Biochemist: The target is a PMEI domain-containing protein from Abeliophyllum distichum: MFDNVKADLIGDICSEAHNHVSCNQVLRSVPHSAKADLRDLGQIAIDKATAMAKTTLILVKALGKGQVSSICAEVFGDVIHNLNECPGLLRSSNRLSPNDLSAEASSAMYELVACDDKYEGNEPANVKQAIQTTYDTLSIILAIAARL

The starting binder is an antibody Fv: VH: QVQLQQSDAELVKPGASVKISCKASGYSTNVKSWHWAKQKPEQGLEWIGYIRLTSGSTKYNEKFKGKATLTADKSSSTAYMQLNSLTSEDSAVYFCKREAIPHWGQGTTLTVSS VL: DIQMTQSPASLSVSVGETVTITCRASENIHMLLAWYQQKQGKSPQLLVYAAAILADGVPSRFSGSGSGTQYSLKINSLQSEDFGSYYCQHVYSSPRTFGGGTRLEIK

Modelled complex:
Amino acid sequence: MFDNVKADLIGDICSEAHNHVSCNQVLRSVPHSAKADLRDLGQIAIDKATAMAKTTLILVKALGKGQVSSICAEVFGDVIHNLNECPGLLRSSNRLSPNDLSAEASSAMYELVACDDKYEGNEPANVKQAIQTTYDTLSIILAIAARL
Amino acid sequence: QVQLQQSDAELVKPGASVKISCKASGYSTNVKSWHWAKQKPEQGLEWIGYIRLTSGSTKYNEKFKGKATLTADKSSSTAYMQLNSLTSEDSAVYFCKREAIPHWGQGTTLTVSS
Amino acid sequence: DIQMTQSPASLSVSVGETVTITCRASENIHMLLAWYQQKQGKSPQLLVYAAAILADGVPSRFSGSGSGTQYSLKINSLQSEDFGSYYCQHVYSSPRTFGGGTRLEIK
């Protein structure tokens, strides 16, 4: 009889995330995350994505470069709005809440593309990195929603 | 749930303009941008562009710049696409859809005939 | 512009068979890809978004996969209602290019 090894929940989740490396960095960087359940890990991902989106919003507003800055501020405002809905959906016992959580996170991911559209590939390196990090962290929320 | 209702089919002469509408209704008010696509029977789907409802910001496929103009009316949750200087190459079905979880309107058939 | 090469262009199959449709992007699209089904005379309907996430109400016999430049839609145990046309679309950049389509017909 084979001894069963306890499954690594973070490893299982991150195997389904877009960026496996950043997923592990996000989910394993919080103290005691190895003991976290699925919903705890979901909240970690939501909090990280929200913090990144808020930081990026401040960054884009500070750049002050006309229409591009204004549109990207709108985009990140919309991303933050979607993320504000996520904790309630994550904690809900309603059978449809995991699908709604996926929809909020996916909607936020597609919004990020609109900001990149306005820069046309010419965004500053720190903005480009912030967009990518936000996108990668949103994909963790999707991976978690799929397992609820 | 969001439903997208597009305006009726149009039959127009070459050189004219047409304005196609797409109205969102239902329980969700979260539609933030409206995308448009063109479909000819043999040629598949082509992306035209989008408009963001709140700001009115647009992005166009270069192929459709000058051909299509996207506008929106926030108070009625309606997006519009105007097609200018129509030719037979513009005869197609035109769809609106919302981003980011795509939901499509029923399509508007445009026929341009001499 | 990112080109989406979809194959096959058409496929004649029987109910109960397994079908795989592929899309290749000319550049990495970072899994920002959707799959649609379109019945004759109807609008497209979402099957899969973000490369692998099934839309609400889509039967589990549909699945999406892929990363980078290579993506697939798989239909297990094909049903009569699955016949029609299928399209992929990347949503990674402008223009949001569609694949050329796959017409799935009853053998």

Where does it sit?

Structural biologist: On a mostly helical face, with acidic Glu74, Asp78, Glu111 and Asp117 alongside aromatic Tyr110 and Tyr135. Numbering is sequential along each chain, and three-letter residues without a chain label are the target's. All structures and binding changes here are computed predictions, not laboratory measurements.

Biochemist: Round one changes heavy-chain serine 55 to tyrosine and serine 57 to tryptophan, plus light-chain tyrosine 49 to isoleucine and serine 94 to lysine. What happens?

Structural biologist: The serines hydrogen-bond to Glu74, Lys118 and Asp117 respectively, and the tyrosine rests against Ser106. Predicted affinity falls sharply. No reliable pose emerges, so contacts cannot identify the cause.

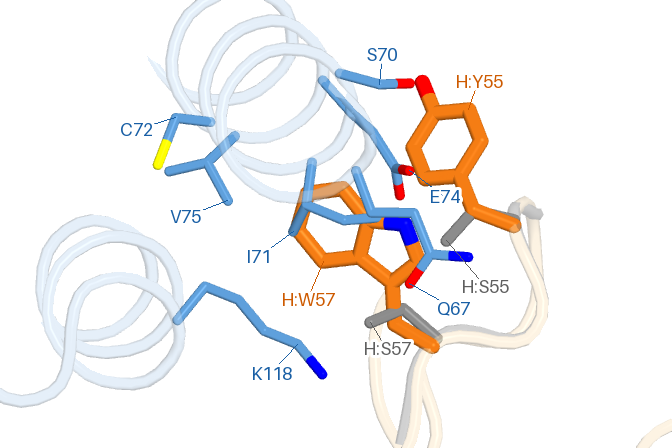
Heavy-chain serine 55 to tyrosine and serine 57 to tryptophan, overlaid on the earlier pose near Glu74 and Lys118, with old side chains gray, new ones orange and target residues blue. Throughout, dashed lines are the polar contacts of just the one model drawn; the discussion ignores those that don't recur across predictions.

Biochemist: And light-chain serine 94 to histidine alone?

Structural biologist: That replaces a hydroxyl bonded to Asp117. The predicted loss is large, leaving the binder's placement uncertain. A ring may be too bulky here.

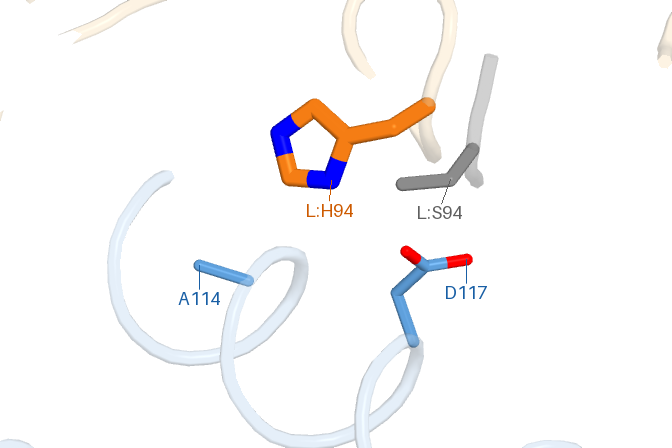
Light-chain serine 94 to histidine, beside Ala114 and Asp117.

Biochemist: What about heavy-chain serine 55 to glycine and isoleucine 101 to tyrosine, with light-chain aspartate 56 to tyrosine and serine 94 to phenylalanine?

Structural biologist: The originals contact Glu74, Ala103, Asn99 and Asp117, in that order. The modelled interface deteriorates badly, with no dependable geometry. Another ring replacing light-chain Ser94 might be enough to explain it.

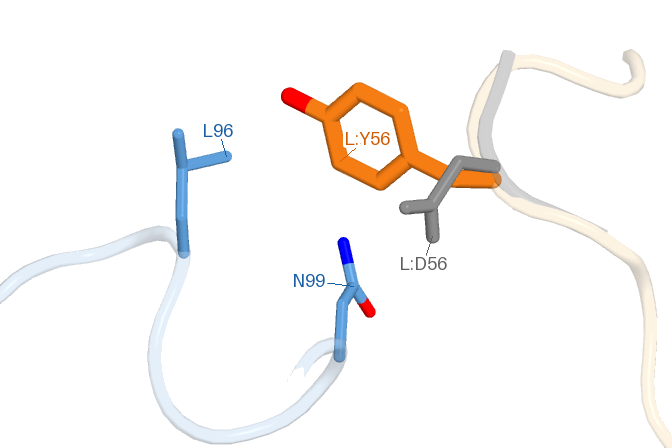
Light-chain aspartate 56 to tyrosine, overlaid on the earlier pose near Leu96 and Asn99.

Biochemist: Round four takes heavy-chain tyrosine 50 to phenylalanine, arginine 52 to leucine and isoleucine 101 to leucine, plus light-chain aspartate 56 to glutamate.

Structural biologist: The arginine forms salt bridges with Glu74, Asp78 and Glu111; the tyrosine bonds to Asp117, the isoleucine meets Ala103, and the aspartate bonds to Asn99. This scores far below the incumbent, still the starting design. The pose is unresolved, but removing a positive charge from among those acids is probably costly.

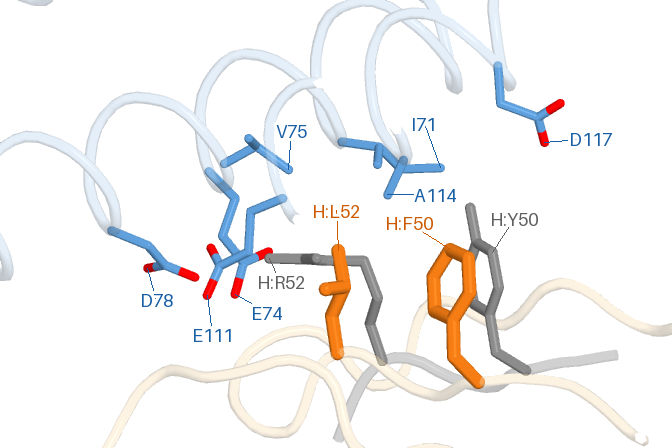
Heavy-chain arginine 52 to leucine and tyrosine 50 to phenylalanine, near Glu74, Asp78, Glu111 and Asp117.

Biochemist: How about heavy-chain lysine 32 to arginine and isoleucine 101 to aspartate, with light-chain methionine 31 to leucine and isoleucine 53 to valine?

Structural biologist: The lysine pairs with Asp78 and lies against Glu111; the others touch Ala103, His18 and Leu142 respectively. The set is predicted to diminish binding greatly. Without a trustworthy pose, I can only suspect the acid added near an acidic surface.

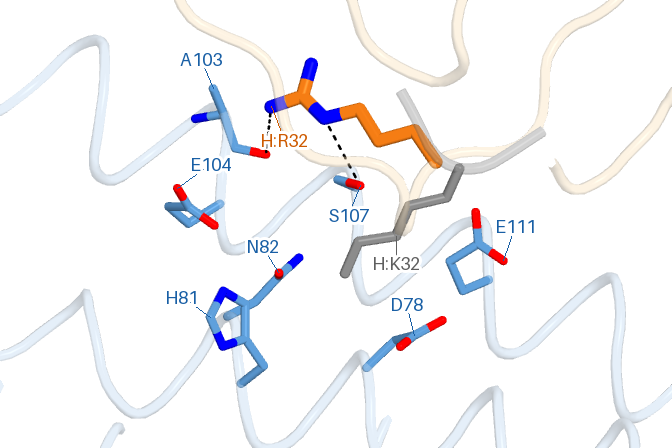
Heavy-chain lysine 32 to arginine, near Asp78, Asn82 and Glu111.

Biochemist: Round six changes heavy-chain arginine 52 to tyrosine and glutamate 99 to phenylalanine.

Structural biologist: The arginine bridges the acidic cluster, while the glutamate grazes Tyr110. Predicted affinity falls steeply, and no clear placement remains. The lost arginine is again a plausible cause, though not isolated.

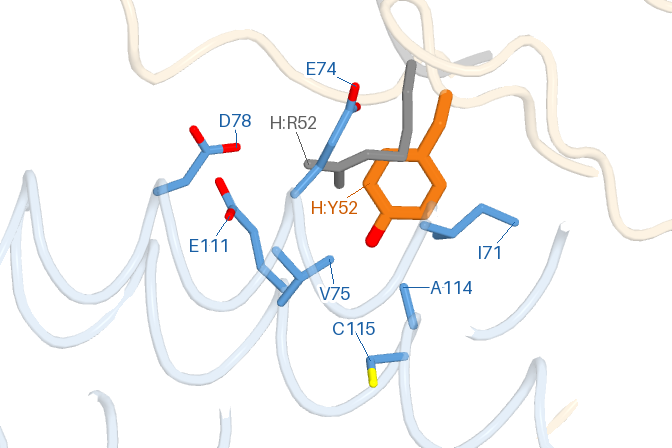
Heavy-chain arginine 52 to tyrosine, facing Glu74, Asp78 and Glu111.

Biochemist: And heavy-chain alanine 100 to valine with light-chain leucine 32 to methionine?

Structural biologist: The alanine sits against Ser107 and Tyr110, the leucine against Tyr110 and Tyr135. Predicted binding is essentially unchanged, so the incumbent stays. Valine keeps the same partners and methionine adds Met109 and Val113, but light-chain Ala50 loses its backbone hydrogen bond to Tyr110, perhaps offsetting that.

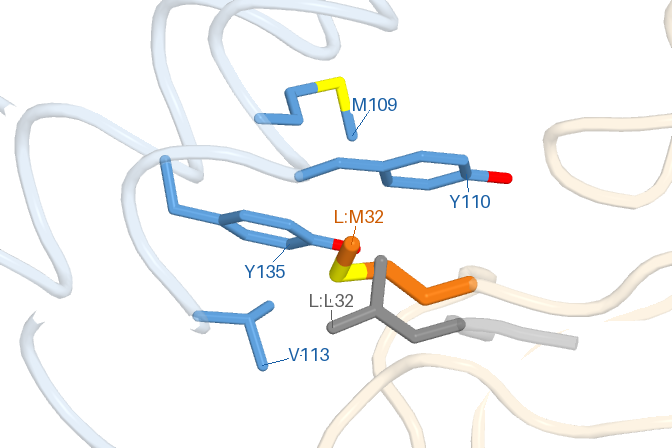
Light-chain leucine 32 to methionine, among Met109, Tyr110, Val113 and Tyr135.

Biochemist: Round eight combines heavy-chain threonine 54 to phenylalanine, serine 55 to aspartate and alanine 100 to lysine with light-chain serine 94 to proline.

Structural biologist: The threonine brushes Glu74, the serines bond to Glu74 and Asp117, and the alanine meets Ser107 and Tyr110. A large predicted loss follows, without a credible pose. Aspartate might repel Glu74, and proline cannot donate a hydrogen bond to Asp117.

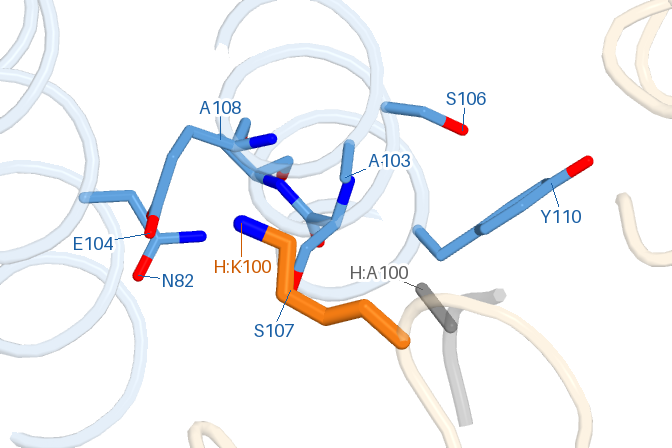
Heavy-chain alanine 100 to lysine, overlaid on the earlier pose near Ser107 and Tyr110.

Biochemist: What of heavy-chain asparagine 30 to arginine and alanine 100 to leucine?

Structural biologist: The asparagine scarcely reaches Glu104; the alanine lies on Ser107 and Tyr110. The modelled interface improves, and both substitutions carry forward. Arginine forms salt bridges with Asp100 and Glu104 and a backbone hydrogen bond to Ser107. Leucine adds Ala103 and Ser106, although heavy-chain Ile101 leaves Ala103. Charge pairing, fuller packing or both could be responsible.

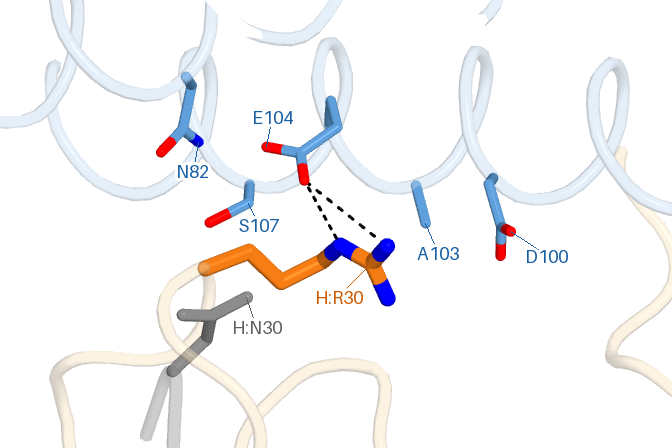
Heavy-chain asparagine 30 to arginine, near Asp100, Glu104 and Ser107.

Biochemist: Round ten changes heavy-chain lysine 59 to asparagine, glutamate 99 to tryptophan and leucine 100 to tryptophan, plus light-chain arginine 96 to tyrosine.

Structural biologist: The lysine pairs with Glu120 and the arginine with Asp117; the other two press on Tyr110. The variant scores far below the new incumbent and cannot be placed reliably. Lost salt bridges and crowding are both plausible reasons.

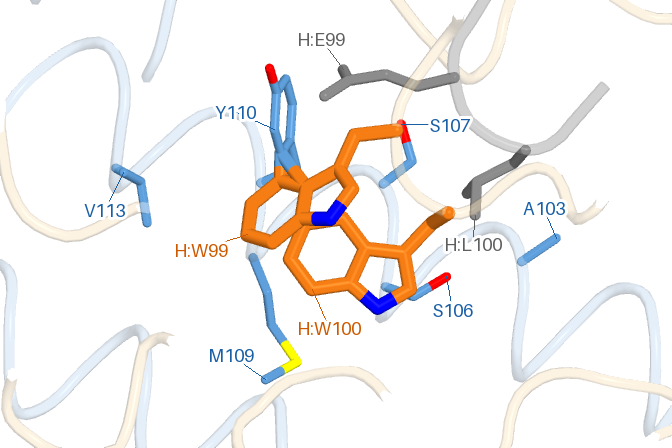
Heavy-chain glutamate 99 and leucine 100, each to tryptophan, near Ser107 and Tyr110.

Biochemist: And light-chain alanine 50 to lysine by itself?

Structural biologist: The alanine only skims Ser106, Tyr110 and Leu142. Predicted affinity falls a long way, with no settled pose. Presumably this spot cannot accommodate a long, charged side chain.

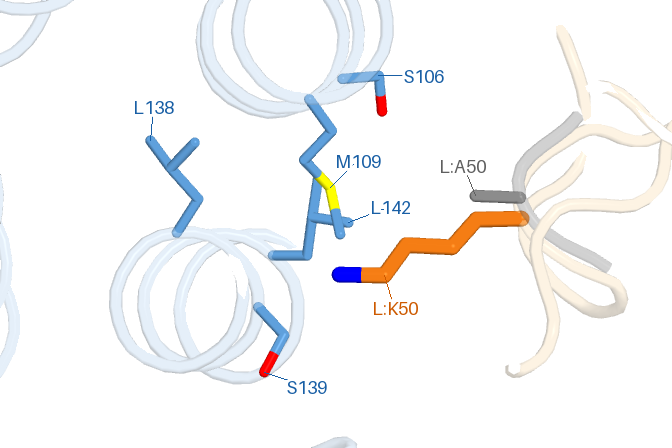
Light-chain alanine 50 to lysine, overlaid on the earlier pose near Ser106 and Leu142.

Biochemist: And light-chain histidine 30 to lysine by itself?

Structural biologist: The histidine leans on His18, its backbone bonding to Tyr135. This is predicted to boost binding and joins the incumbent. Lysine keeps His18 and trades the Tyr135 bond for one to Gln132, which its flexible length probably helps it reach. Heavy-chain Tyr50 also settles against Asp117.

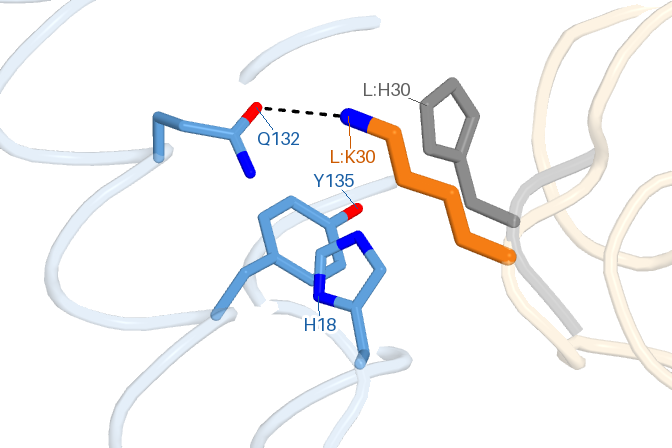
Light-chain histidine 30 to lysine, beside His18, Gln132 and Tyr135.

Biochemist: Round thirteen takes heavy-chain serine 57 to proline and leucine 100 to phenylalanine, with light-chain lysine 30 to arginine and serine 93 to arginine.

Structural biologist: The heavy-chain serine touches Ile71 and bonds to Lys118, and the leucine covers Ala103, Ser107 and Tyr110. The lysine meets His18 and Gln132, while the light-chain serine grazes Val113 and Asp117. The modelled interface deteriorates, so the incumbent stands. Proline loses the Lys118 bond and phenylalanine exchanges Ala103 for Ser106. Either may matter, since both arginines keep their predecessors' partners.

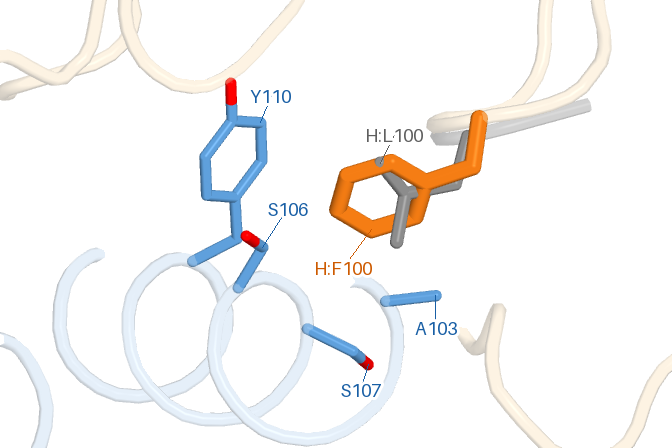
Heavy-chain leucine 100 to phenylalanine, near Ala103, Ser106, Ser107 and Tyr110.

Biochemist: What about heavy-chain lysine 32 to arginine and serine 57 to aspartate, with light-chain leucine 32 to tyrosine and valine 91 to alanine?

Structural biologist: The lysine lies against Asp78 and Glu111, and the serine bonds to Lys118. The leucine contacts Met109, Tyr110 and Tyr135, the valine Tyr110. The result is a predicted gain, and all four are kept. Arginine forms a salt bridge with Asp78 and hydrogen-bonds to its backbone and to Asn82, while aspartate pairs with Lys118. Tyrosine adds Val113 and bonds to the Met109 backbone; alanine, still on Tyr110, may make room for it. Elsewhere, light-chain Ala50 regains its Tyr110 bond and heavy-chain Thr58 loses one to Lys118. No single substitution can take the credit.

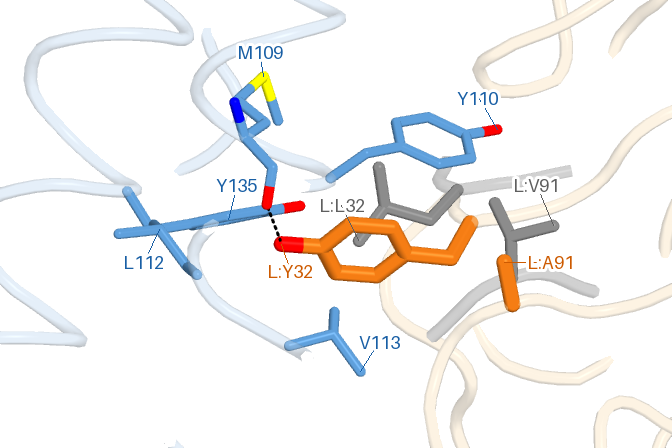
Light-chain leucine 32 to tyrosine and valine 91 to alanine, near Met109, Tyr110, Val113 and Tyr135.

Biochemist: Which design is best overall?

Structural biologist: That one, which scores far above the start in the predictions: VH: QVQLQQSDAELVKPGASVKISCKASGYSTRVRSWHWAKQKPEQGLEWIGYIRLTSGDTKYNEKFKGKATLTADKSSSTAYMQLNSLTSEDSAVYFCKRELIPHWGQGTTLTVSS VL: DIQMTQSPASLSVSVGETVTITCRASENIKMYLAWYQQKQGKSPQLLVYAAAILADGVPSRFSGSGSGTQYSLKINSLQSEDFGSYYCQHAYSSPRTFGGGTRLEIK

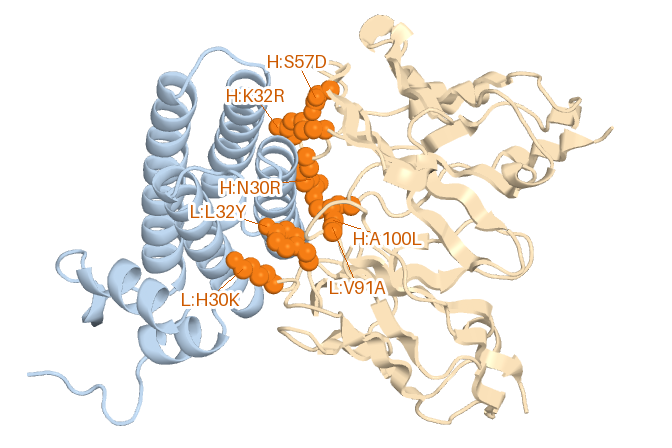
The final complex, target pale blue and binder pale orange, with side chains that differ from the start as orange spheres.

Biochemist: So what does this target want?

Structural biologist: The predictions favor positive side chains facing its acids: heavy-chain Arg30 at Asp100 and Glu104, heavy-chain Arg32 and Arg52 around Asp78, heavy-chain Lys59 at Glu120, and light-chain Arg96 at Asp117. Heavy-chain Asp57 supplies the opposite charge for Lys118. Around Tyr110 they favor close packing from heavy-chain Leu100 and light-chain Tyr32 and Ala91. Light-chain Lys30, donating a hydrogen bond to Gln132, is the only predicted gain isolated to one substitution.

They also favor keeping light-chain position 94 small and polar and light-chain position 50 small. With less certainty, because those substitutions come in groups, they argue against removing heavy-chain Arg52 or putting aromatic rings or lysine at heavy-chain position 100.